The target was an acyl-CoA thioesterase.

Target sequence: MAGTKPVSASQVIMTELVLPSHTNAIGSIFGGTIMAWIDIAAAIAAQRHSGREVVTASIDRLDFVAPVYKGWVVNMKASVNFTSRTSMEVGVRVDAENPKTGETFHTASAYTTFVALGSNGKPIEIPGLELETDTDRRRFEAGKKRREMRLAQKKS

Starting minibinder: HDLFEEMDRLRIRAFATMLRIVREFIDDVDDGREIVRRARRAQDDLADELERIIRRFDEDPRERREARENARRPIRFFRRVVDLLDRGARN

Predicted starting complex, target first:
Amino acid sequence: MAGTKPVSASQVIMTELVLPSHTNAIGSIFGGTIMAWIDIAAAIAAQRHSGREVVTASIDRLDFVAPVYKGWVVNMKASVNFTSRTSMEVGVRVDAENPKTGETFHTASAYTTFVALGSNGKPIEIPGLELETDTDRRRFEAGKKRREMRLAQKKS
Amino acid sequence: HDLFEEMDRLRIRAFATMLRIVREFIDDVDDGREIVRRARRAQDDLADELERIIRRFDEDPRERREARENARRPIRFFRRVVDLLDRGARN
């Protein structure tokens, strides 16, 4: 009934400017700010895939590999990696750009899980994921493993 | 400026609380209406704590207004999530 949708149909590019209120005393961005932006970008990807309202059910470990400073531009690229019956995993790549130099740095990757809700507020079935590229297939397998690990931790 | 860090830590706690509540609701851990009631109390407590932090801001009025708006956004988002779950609990 739900059919399938390609990974590319869920793709989101979201751009934010780092303002002073987003940063600590030395001018580097707070983790909570980036987390909130990741959640927004990922939710849009999840909504595009499911066509439904979505709620965040989990966010996996964030590994920040570089600081981000006020005045910089944060670019987030999100797409659905893996789907199950009512849930999906959205991967978000976070890059930061110093607009004065044009240099771009990888900042973080995040994996989030969303559940689609029907109009009655209960979980609803979503479309399957059409895998078009080798990258899509690799991300699908990785997402499947992350879900298996999450479910295994829940049982213990 | 410690106050900005306090607000960011509160934002992270609010997000973690939201995730726990969503997971409990989806997994049918408890009665859905009870889960929503706990979520509403948690939202009120977080909003009260945020307002206490904002009152301690000794900054330019414009900067304080901007900080207030930015800090309230995640609580409003959390409220919308709970509103969605509330529909599920009623049906």

Every structure and every effect on binding described here was computed rather than measured.

The first round made two mutations in the binder's first helix, Asp8Asn and Val22Gln. Asp8 had rested against the target's Phe30 and Gly32 and hydrogen-bonded to the backbone of Gly32 and Thr33, while Val22 had touched target Val55 and Ala57. The variant ranked far worse than its parent, the starting design, and could not be placed reliably on the target. Losing a charged hydrogen-bond acceptor or putting an amide into a nonpolar contact could each explain that.

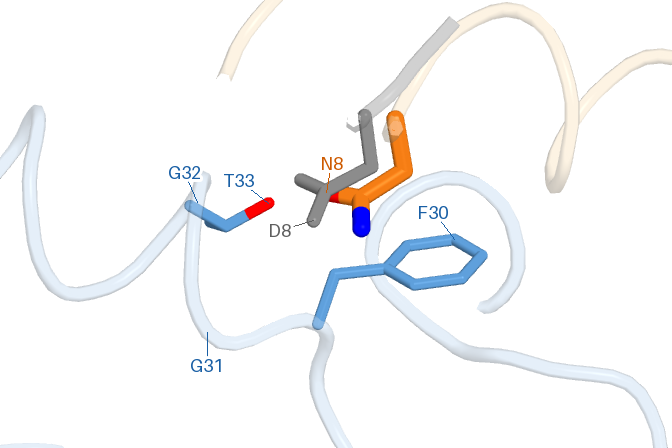
Asp8Asn near target Phe30, Gly32 and Thr33, with the old side chain gray, the new one orange and the target's residues blue. Here and below, any dashes link polar atoms that lie close in one sampled model; the discussion ignores those that don't recur across predictions.

Round two paired Ile12Tyr with Val22Ala. The binder's Ile12 had lain against target Gly32, and Val22 against Val55 and Ala57. Predicted binding was sharply reduced, and no dependable pose emerged. Tyrosine may be too large to sit so near the target's backbone, or alanine too small to replace valine.

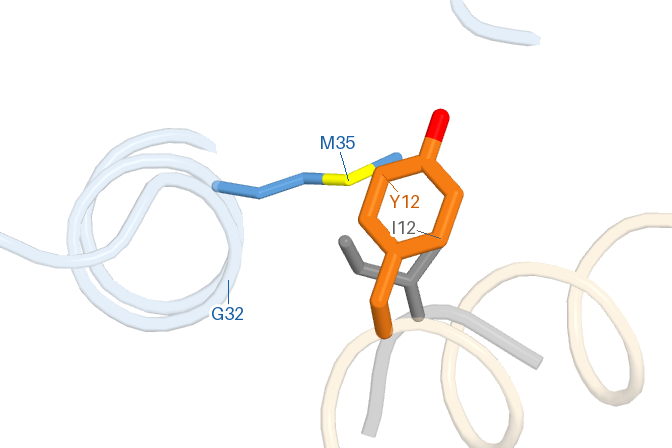
Ile12Tyr beside target Gly32 and Met35.

Next came Phe4Val and Met18Phe. On the target, Phe4 had contacted Ser21 and Phe30, whereas Met18 had only grazed Thr56. This pair was predicted to be very harmful. The model settled on no convincing complex, so lost aromatic contact at position 4 could not be separated from possible crowding at 18.

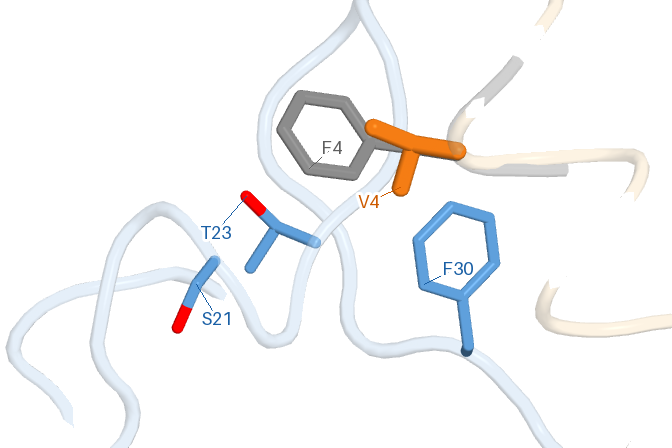
Phe4Val with target Ser21, Thr23 and Phe30.

Round four introduced Ala16Arg in the first helix and Glu66Ile in the third, where neither old residue had held a steady contact with the target. The variant ranked better and became the parent. Arg16 still made no lasting contact, but Ile66 now leaned on target Ser21. The binder's Arg23 also reached target Ala57, Asn70 shifted its hydrogen bond to the backbone of Ser21, and Asp8 lost its bond to Thr33. A nonpolar side chain at the interface's edge plausibly helped, although arginine may have contributed indirectly.

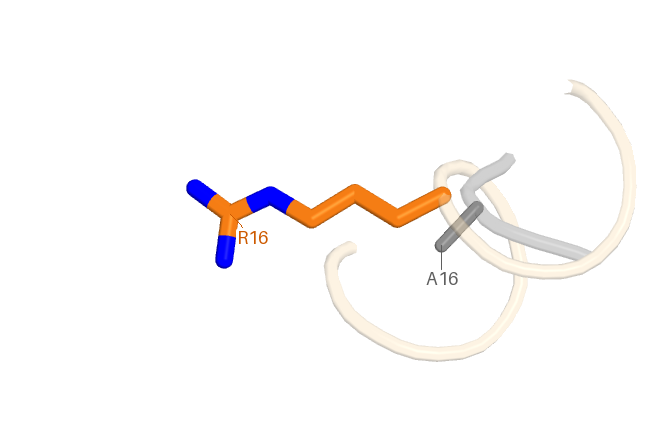
Ala16Arg, with no target residue near enough to be drawn.

Phe77Pro and Leu84Ile followed, both in the third helix. Phe77 had brushed target Asp39, and Leu84 had sat against Leu117. The design was predicted to bind much more weakly. Ile84 touched target Glu53 and Leu117, but Pro77 made no steady contact, and the binder's Ile66 and Asn70 both let go of Ser21. Proline cannot donate a backbone hydrogen bond, so a distorted helix was a likely cause.

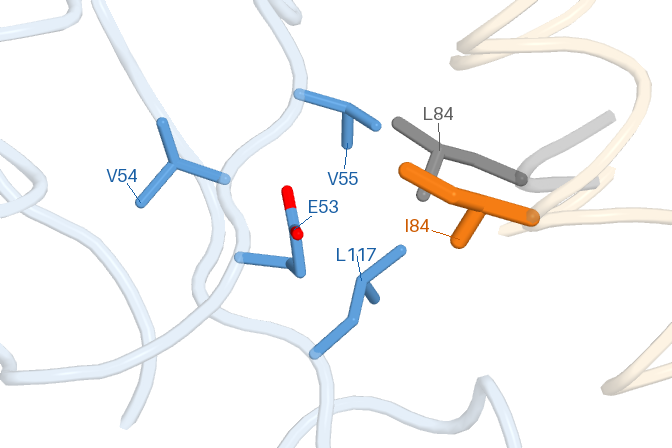
Leu84Ile among target Glu53, Val55 and Leu117.

In round six the mutations were Arg11Gln and Ile66Leu. Arg11 had touched target Gly32 and hydrogen-bonded to Thr33, and Ile66 had contacted Ser21. The result ranked far below the parent. Gln11 lost steady contact, yet Leu66 reached target Pro20 as well as Ser21, and the binder's Glu69 and Arg73 picked up Ser21 and Thr33, respectively. These exchanges did not readily explain so large a drop.

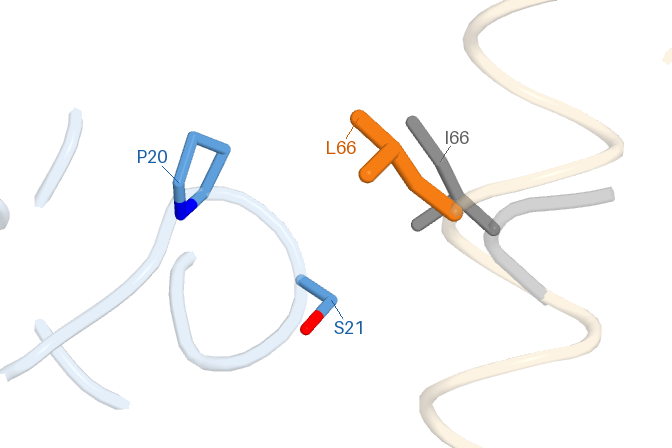
Ile66Leu next to target Pro20 and Ser21.

Round seven combined Arg11Met with Leu19Asn, replacing the arginine at target Gly32 and Thr33 and a leucine that had lain along the strand from Thr56 to Ile59. Predicted binding was essentially unchanged, and the parent stayed. Met11 touched target Phe30 and Gly32, while Asn19 hydrogen-bonded to the backbone of Thr56 and still met Ala57 and Ser58. The binder's Phe4 and Met7 gained contacts as Ile12 and Phe15 lost some. Gains and losses may have balanced, and the arginine's hydrogen bond appeared dispensable.

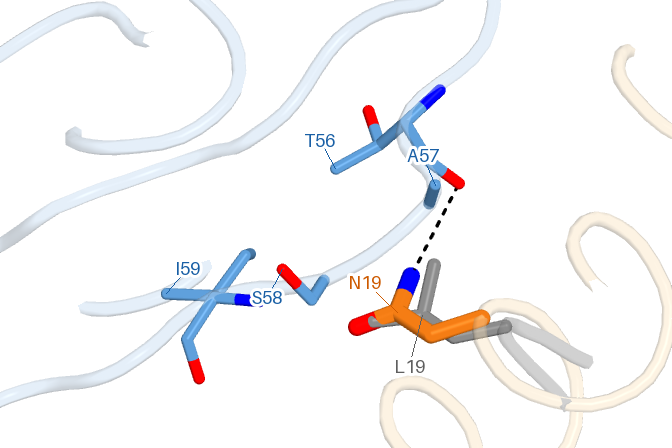
Leu19Asn along target Thr56, Ala57, Ser58 and Ile59.

The eighth round tried Ile12Tyr with Val22Leu. In this parent, Ile12 had touched target Gly32 and Met35, and Val22 had touched Val55 and Ala57. The variant ranked far worse, with no trustworthy pose. Both mutations added bulk, suggesting that at least one of these sites had little room to spare.

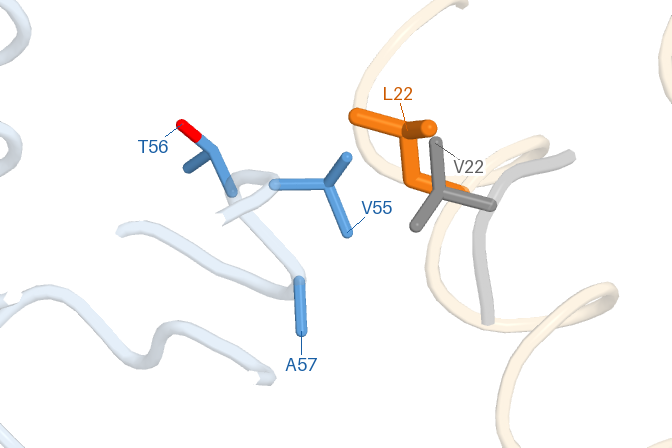
Val22Leu facing target Val55, Thr56 and Ala57.

Then came Arg11Lys and Phe15Met. Arg11 had engaged target Gly32 and Thr33, and the ring of Phe15 had spanned Met35, Asp39 and Ile59. This design was predicted to bind more weakly. Lys11 had no steady partner and Met15 kept only Met35, although the binder's Asp8 regained its bond to Thr33. Since Arg11 had been replaced before without net cost, losing the broad ring seemed the likelier cause.

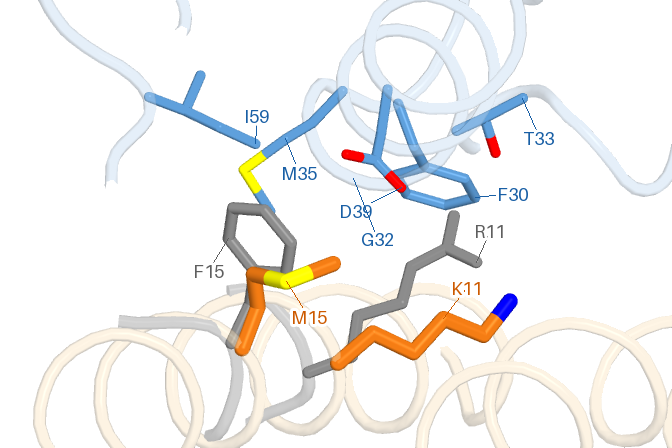
Phe15Met and Arg11Lys with target Gly32, Thr33, Met35, Asp39 and Ile59.

Round ten made Leu84Ala and Asn91Gly. Leu84 had rested on target Leu117, and the terminal Asn91 had touched Asn120 and hydrogen-bonded to its backbone. Predicted binding was greatly reduced, and the binder's placement became uncertain. Trimming both side chains probably loosened this end of the interface, though either could have been responsible.

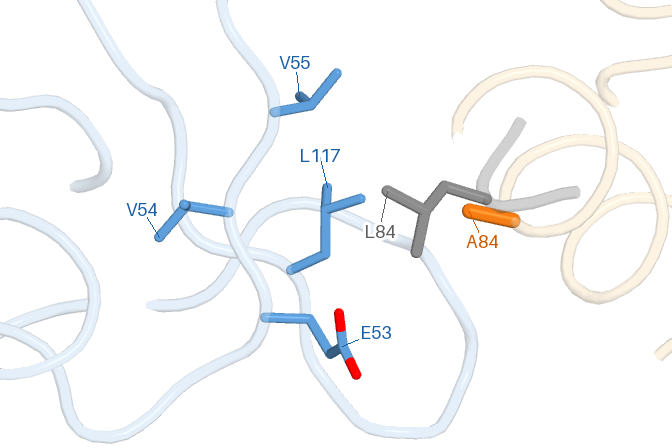
Leu84Ala, overlaid on the parent's pose, near target Glu53, Val55 and Leu117.

Phe15Ile and Glu69Asn made up round eleven. Phe15 had covered target Met35, Asp39 and Ile59, while Glu69 had only skimmed Ser21. Together they were predicted to be very harmful. Ile15 reached only Met35, Asn69 had no steady contact, and the binder's Ile12 slipped off Met35. Like methionine, isoleucine apparently could not cover the surface that the flat ring had.

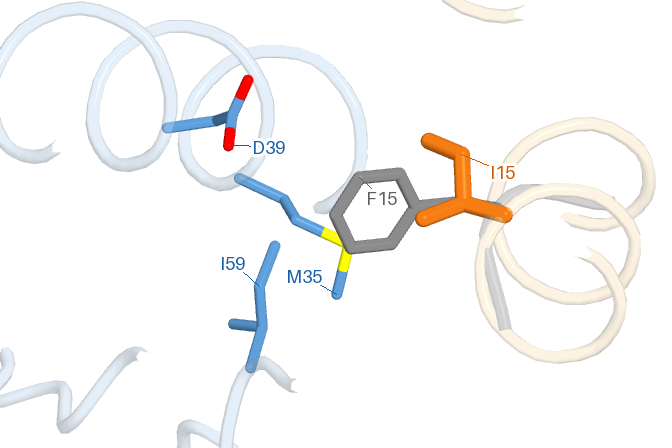
Phe15Ile opposite target Met35, Asp39 and Ile59.

Round twelve put two acids into the third helix, Arg62Glu and Phe77Glu. Arg62 had made no lasting target contact, and Phe77 had only brushed Asp39. Predicted binding was improved, and this variant became the parent. The contacts did not explain why: Glu62 had no steady partner, Glu77 sat near the like-charged target Asp39, and the binder's Phe15 lost Ile59. The glutamates may instead have suited the charge balance of this arginine-rich binder.

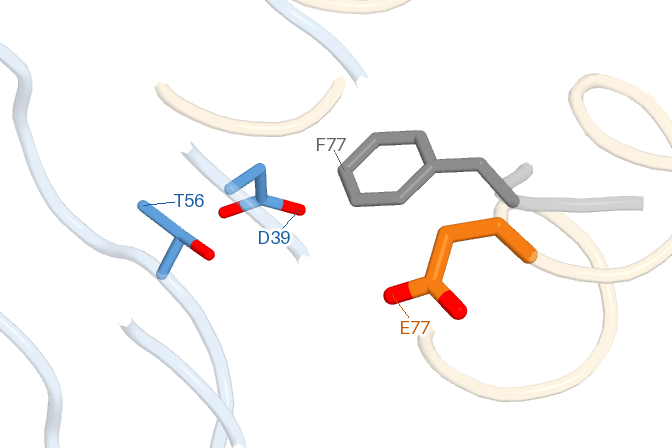
Phe77Glu near target Asp39 and Thr56.

His1Asp and Gly88Ala were next. His1 had no steady target contact, and Gly88 had lightly touched the loop of Asn120, Gly121 and Lys122. The variant ranked worse. Asp1 stayed unengaged and Ala88 pressed on target Gly121, while the binder's Arg11 lost its bond to Thr33, Val81 left Val55 and Leu84 left Glu53. Even a methyl group may have nudged the third helix away.

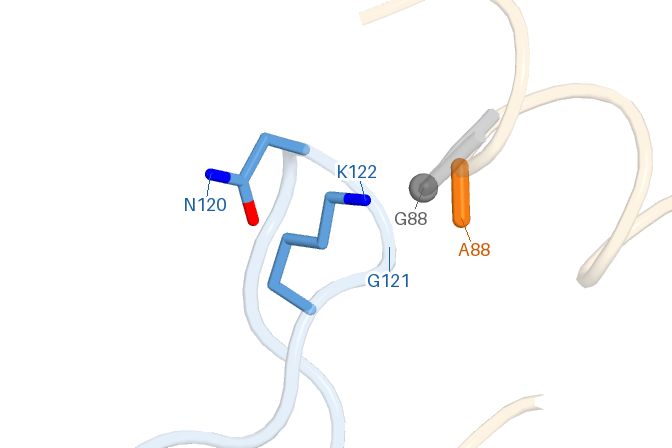
Gly88Ala against target Asn120, Gly121 and Lys122.

Round fourteen made Phe4Gln and Glu5Asp, at two binder positions that had both leaned on target Phe30. The pair was predicted to be roughly harmless and was not carried forward. Gln4 still contacted Phe30, whereas the shorter Asp5 only grazed it and Asn24. This edge of the interface apparently did not require an aromatic ring.

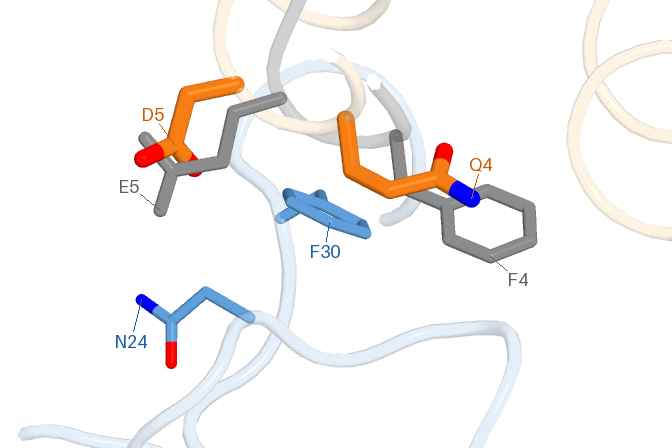
Glu5Asp and Phe4Gln beside target Asn24 and Phe30.

In round fifteen, Phe4Tyr accompanied Arg11Ala. Phe4 had touched target Phe30, and Arg11 had touched Gly32 and hydrogen-bonded to Thr33. The design ranked about level with the parent, which was kept. Ala11 had no steady contact, but Tyr4 spread across target Asn24, Ala25 and Phe30. The binder's Met7 and Ile66 also reached Phe30, and Ile12 reached Gly31, while Arg73 and Arg80 lost contacts. Extra packing around Phe30 may have offset the losses.

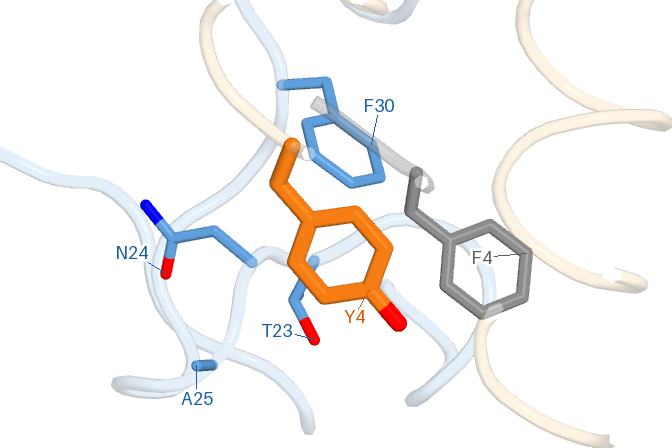
Phe4Tyr with target Asn24, Ala25 and Phe30.

Round sixteen changed two arginines through Arg73Leu and Arg87His. The first had lain on target Ile40, the second on Asn120 and Gly121. Predicted binding was about the same, so the parent remained. Leu73 only skimmed target Ala36 and Ile40, while His87 touched Asn120 and hydrogen-bonded to the backbone of Ser119. Neither arginine seemed essential.

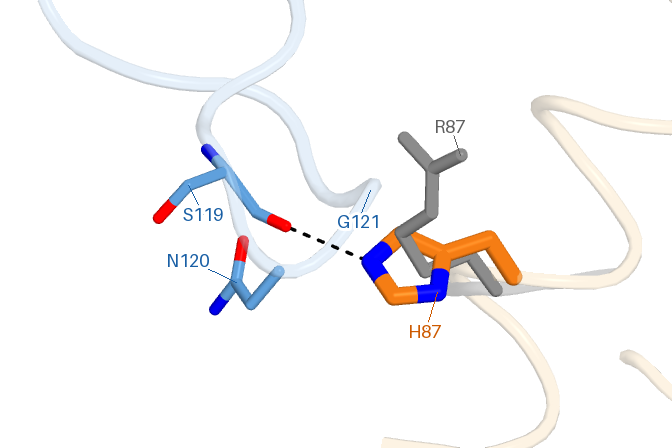
Arg87His by target Ser119, Asn120 and Gly121.

Phe4Asn and Arg23Ile came in round seventeen. Phe4 had contacted target Phe30, and Arg23 had both touched Ala57 and hydrogen-bonded to its backbone. The variant was predicted to bind more weakly. Asn4 and Ile23 kept those partners, but the hydrogen bond was gone, and the binder's Arg87 left Asn120 and Gly121 despite gains at Asp8 and Phe15. With glutamine already tolerated at position 4, the missing bond was a plausible cause.

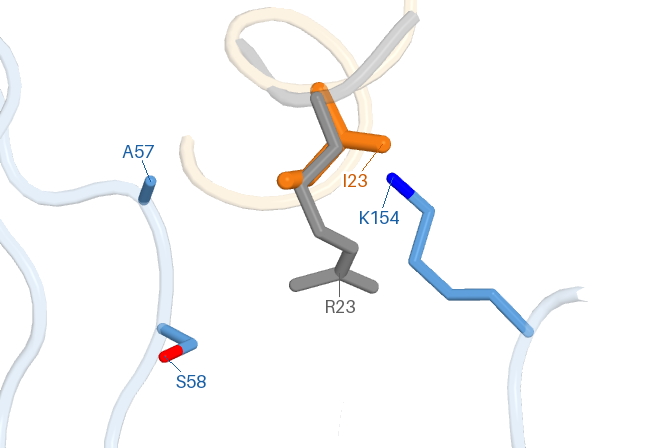
Arg23Ile near target Ala57, Ser58 and Lys154.

Round eighteen joined Val22Leu to Leu85Val. Val22 had sat against target Val55 and Ala57, and Leu85 had just reached Leu117. The design ranked far worse, and no reliable complex was found. Every variant that replaced Val22 had ended this way, suggesting a close fit for valine, although each carried a second mutation.

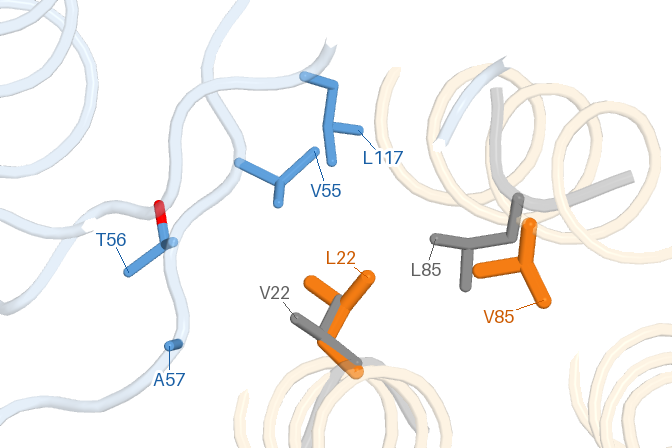
Val22Leu and Leu85Val with target Val55, Ala57 and Leu117.

The best design overall came from round twelve and carried Ala16Arg, Arg62Glu, Glu66Ile and Phe77Glu. It ranked better than the start, and its interface was predicted with confidence.

Final sequence: HDLFEEMDRLRIRAFRTMLRIVREFIDDVDDGREIVRRARRAQDDLADELERIIRRFDEDPEERRIARENARRPIREFRRVVDLLDRGARN

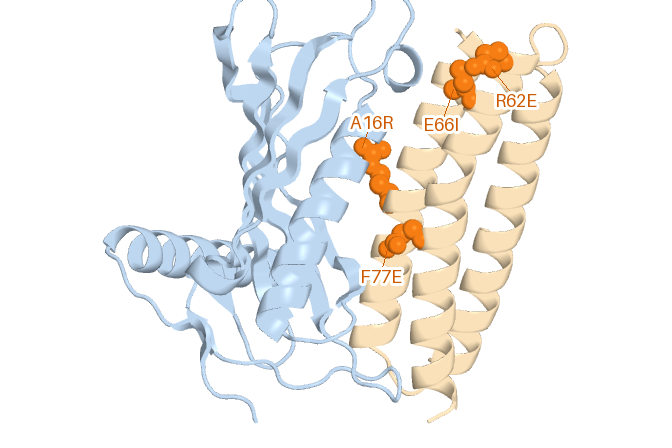
The final complex, with the target pale blue, the binder pale orange and the side chains that differ from the start as orange spheres.

Because the mutations came in pairs, the lessons about single positions remained inferences. The predictions favored a first helix with valine at 22 against target Val55 and Ala57, and a broad aromatic ring at 15 over Met35 and Asp39. They also favored keeping isoleucine at 12 by target Gly32, and Asp8 and Arg23 as hydrogen-bond partners for the target's backbone. The binder's Ile26 on target Val115 and its Asp27 salt bridge to Lys154 were present at the start and the end but were never tested.

On the third helix, the predictions favored isoleucine at 66 by target Ser21, leucine at 84 on Leu117, and glycine at 88 and asparagine at 91 by the Asn120 loop, along with glutamates at 62 and 77 for reasons that stayed unclear. Binder positions 4, 5, 11, 19, 73 and 87 accepted some substitutions. The changes to avoid, by these predictions, were resizing Val22, adding bulk at 12 or 88, removing the ring at 15, trimming the side chains at 84 and 91 together, and putting proline inside the helix.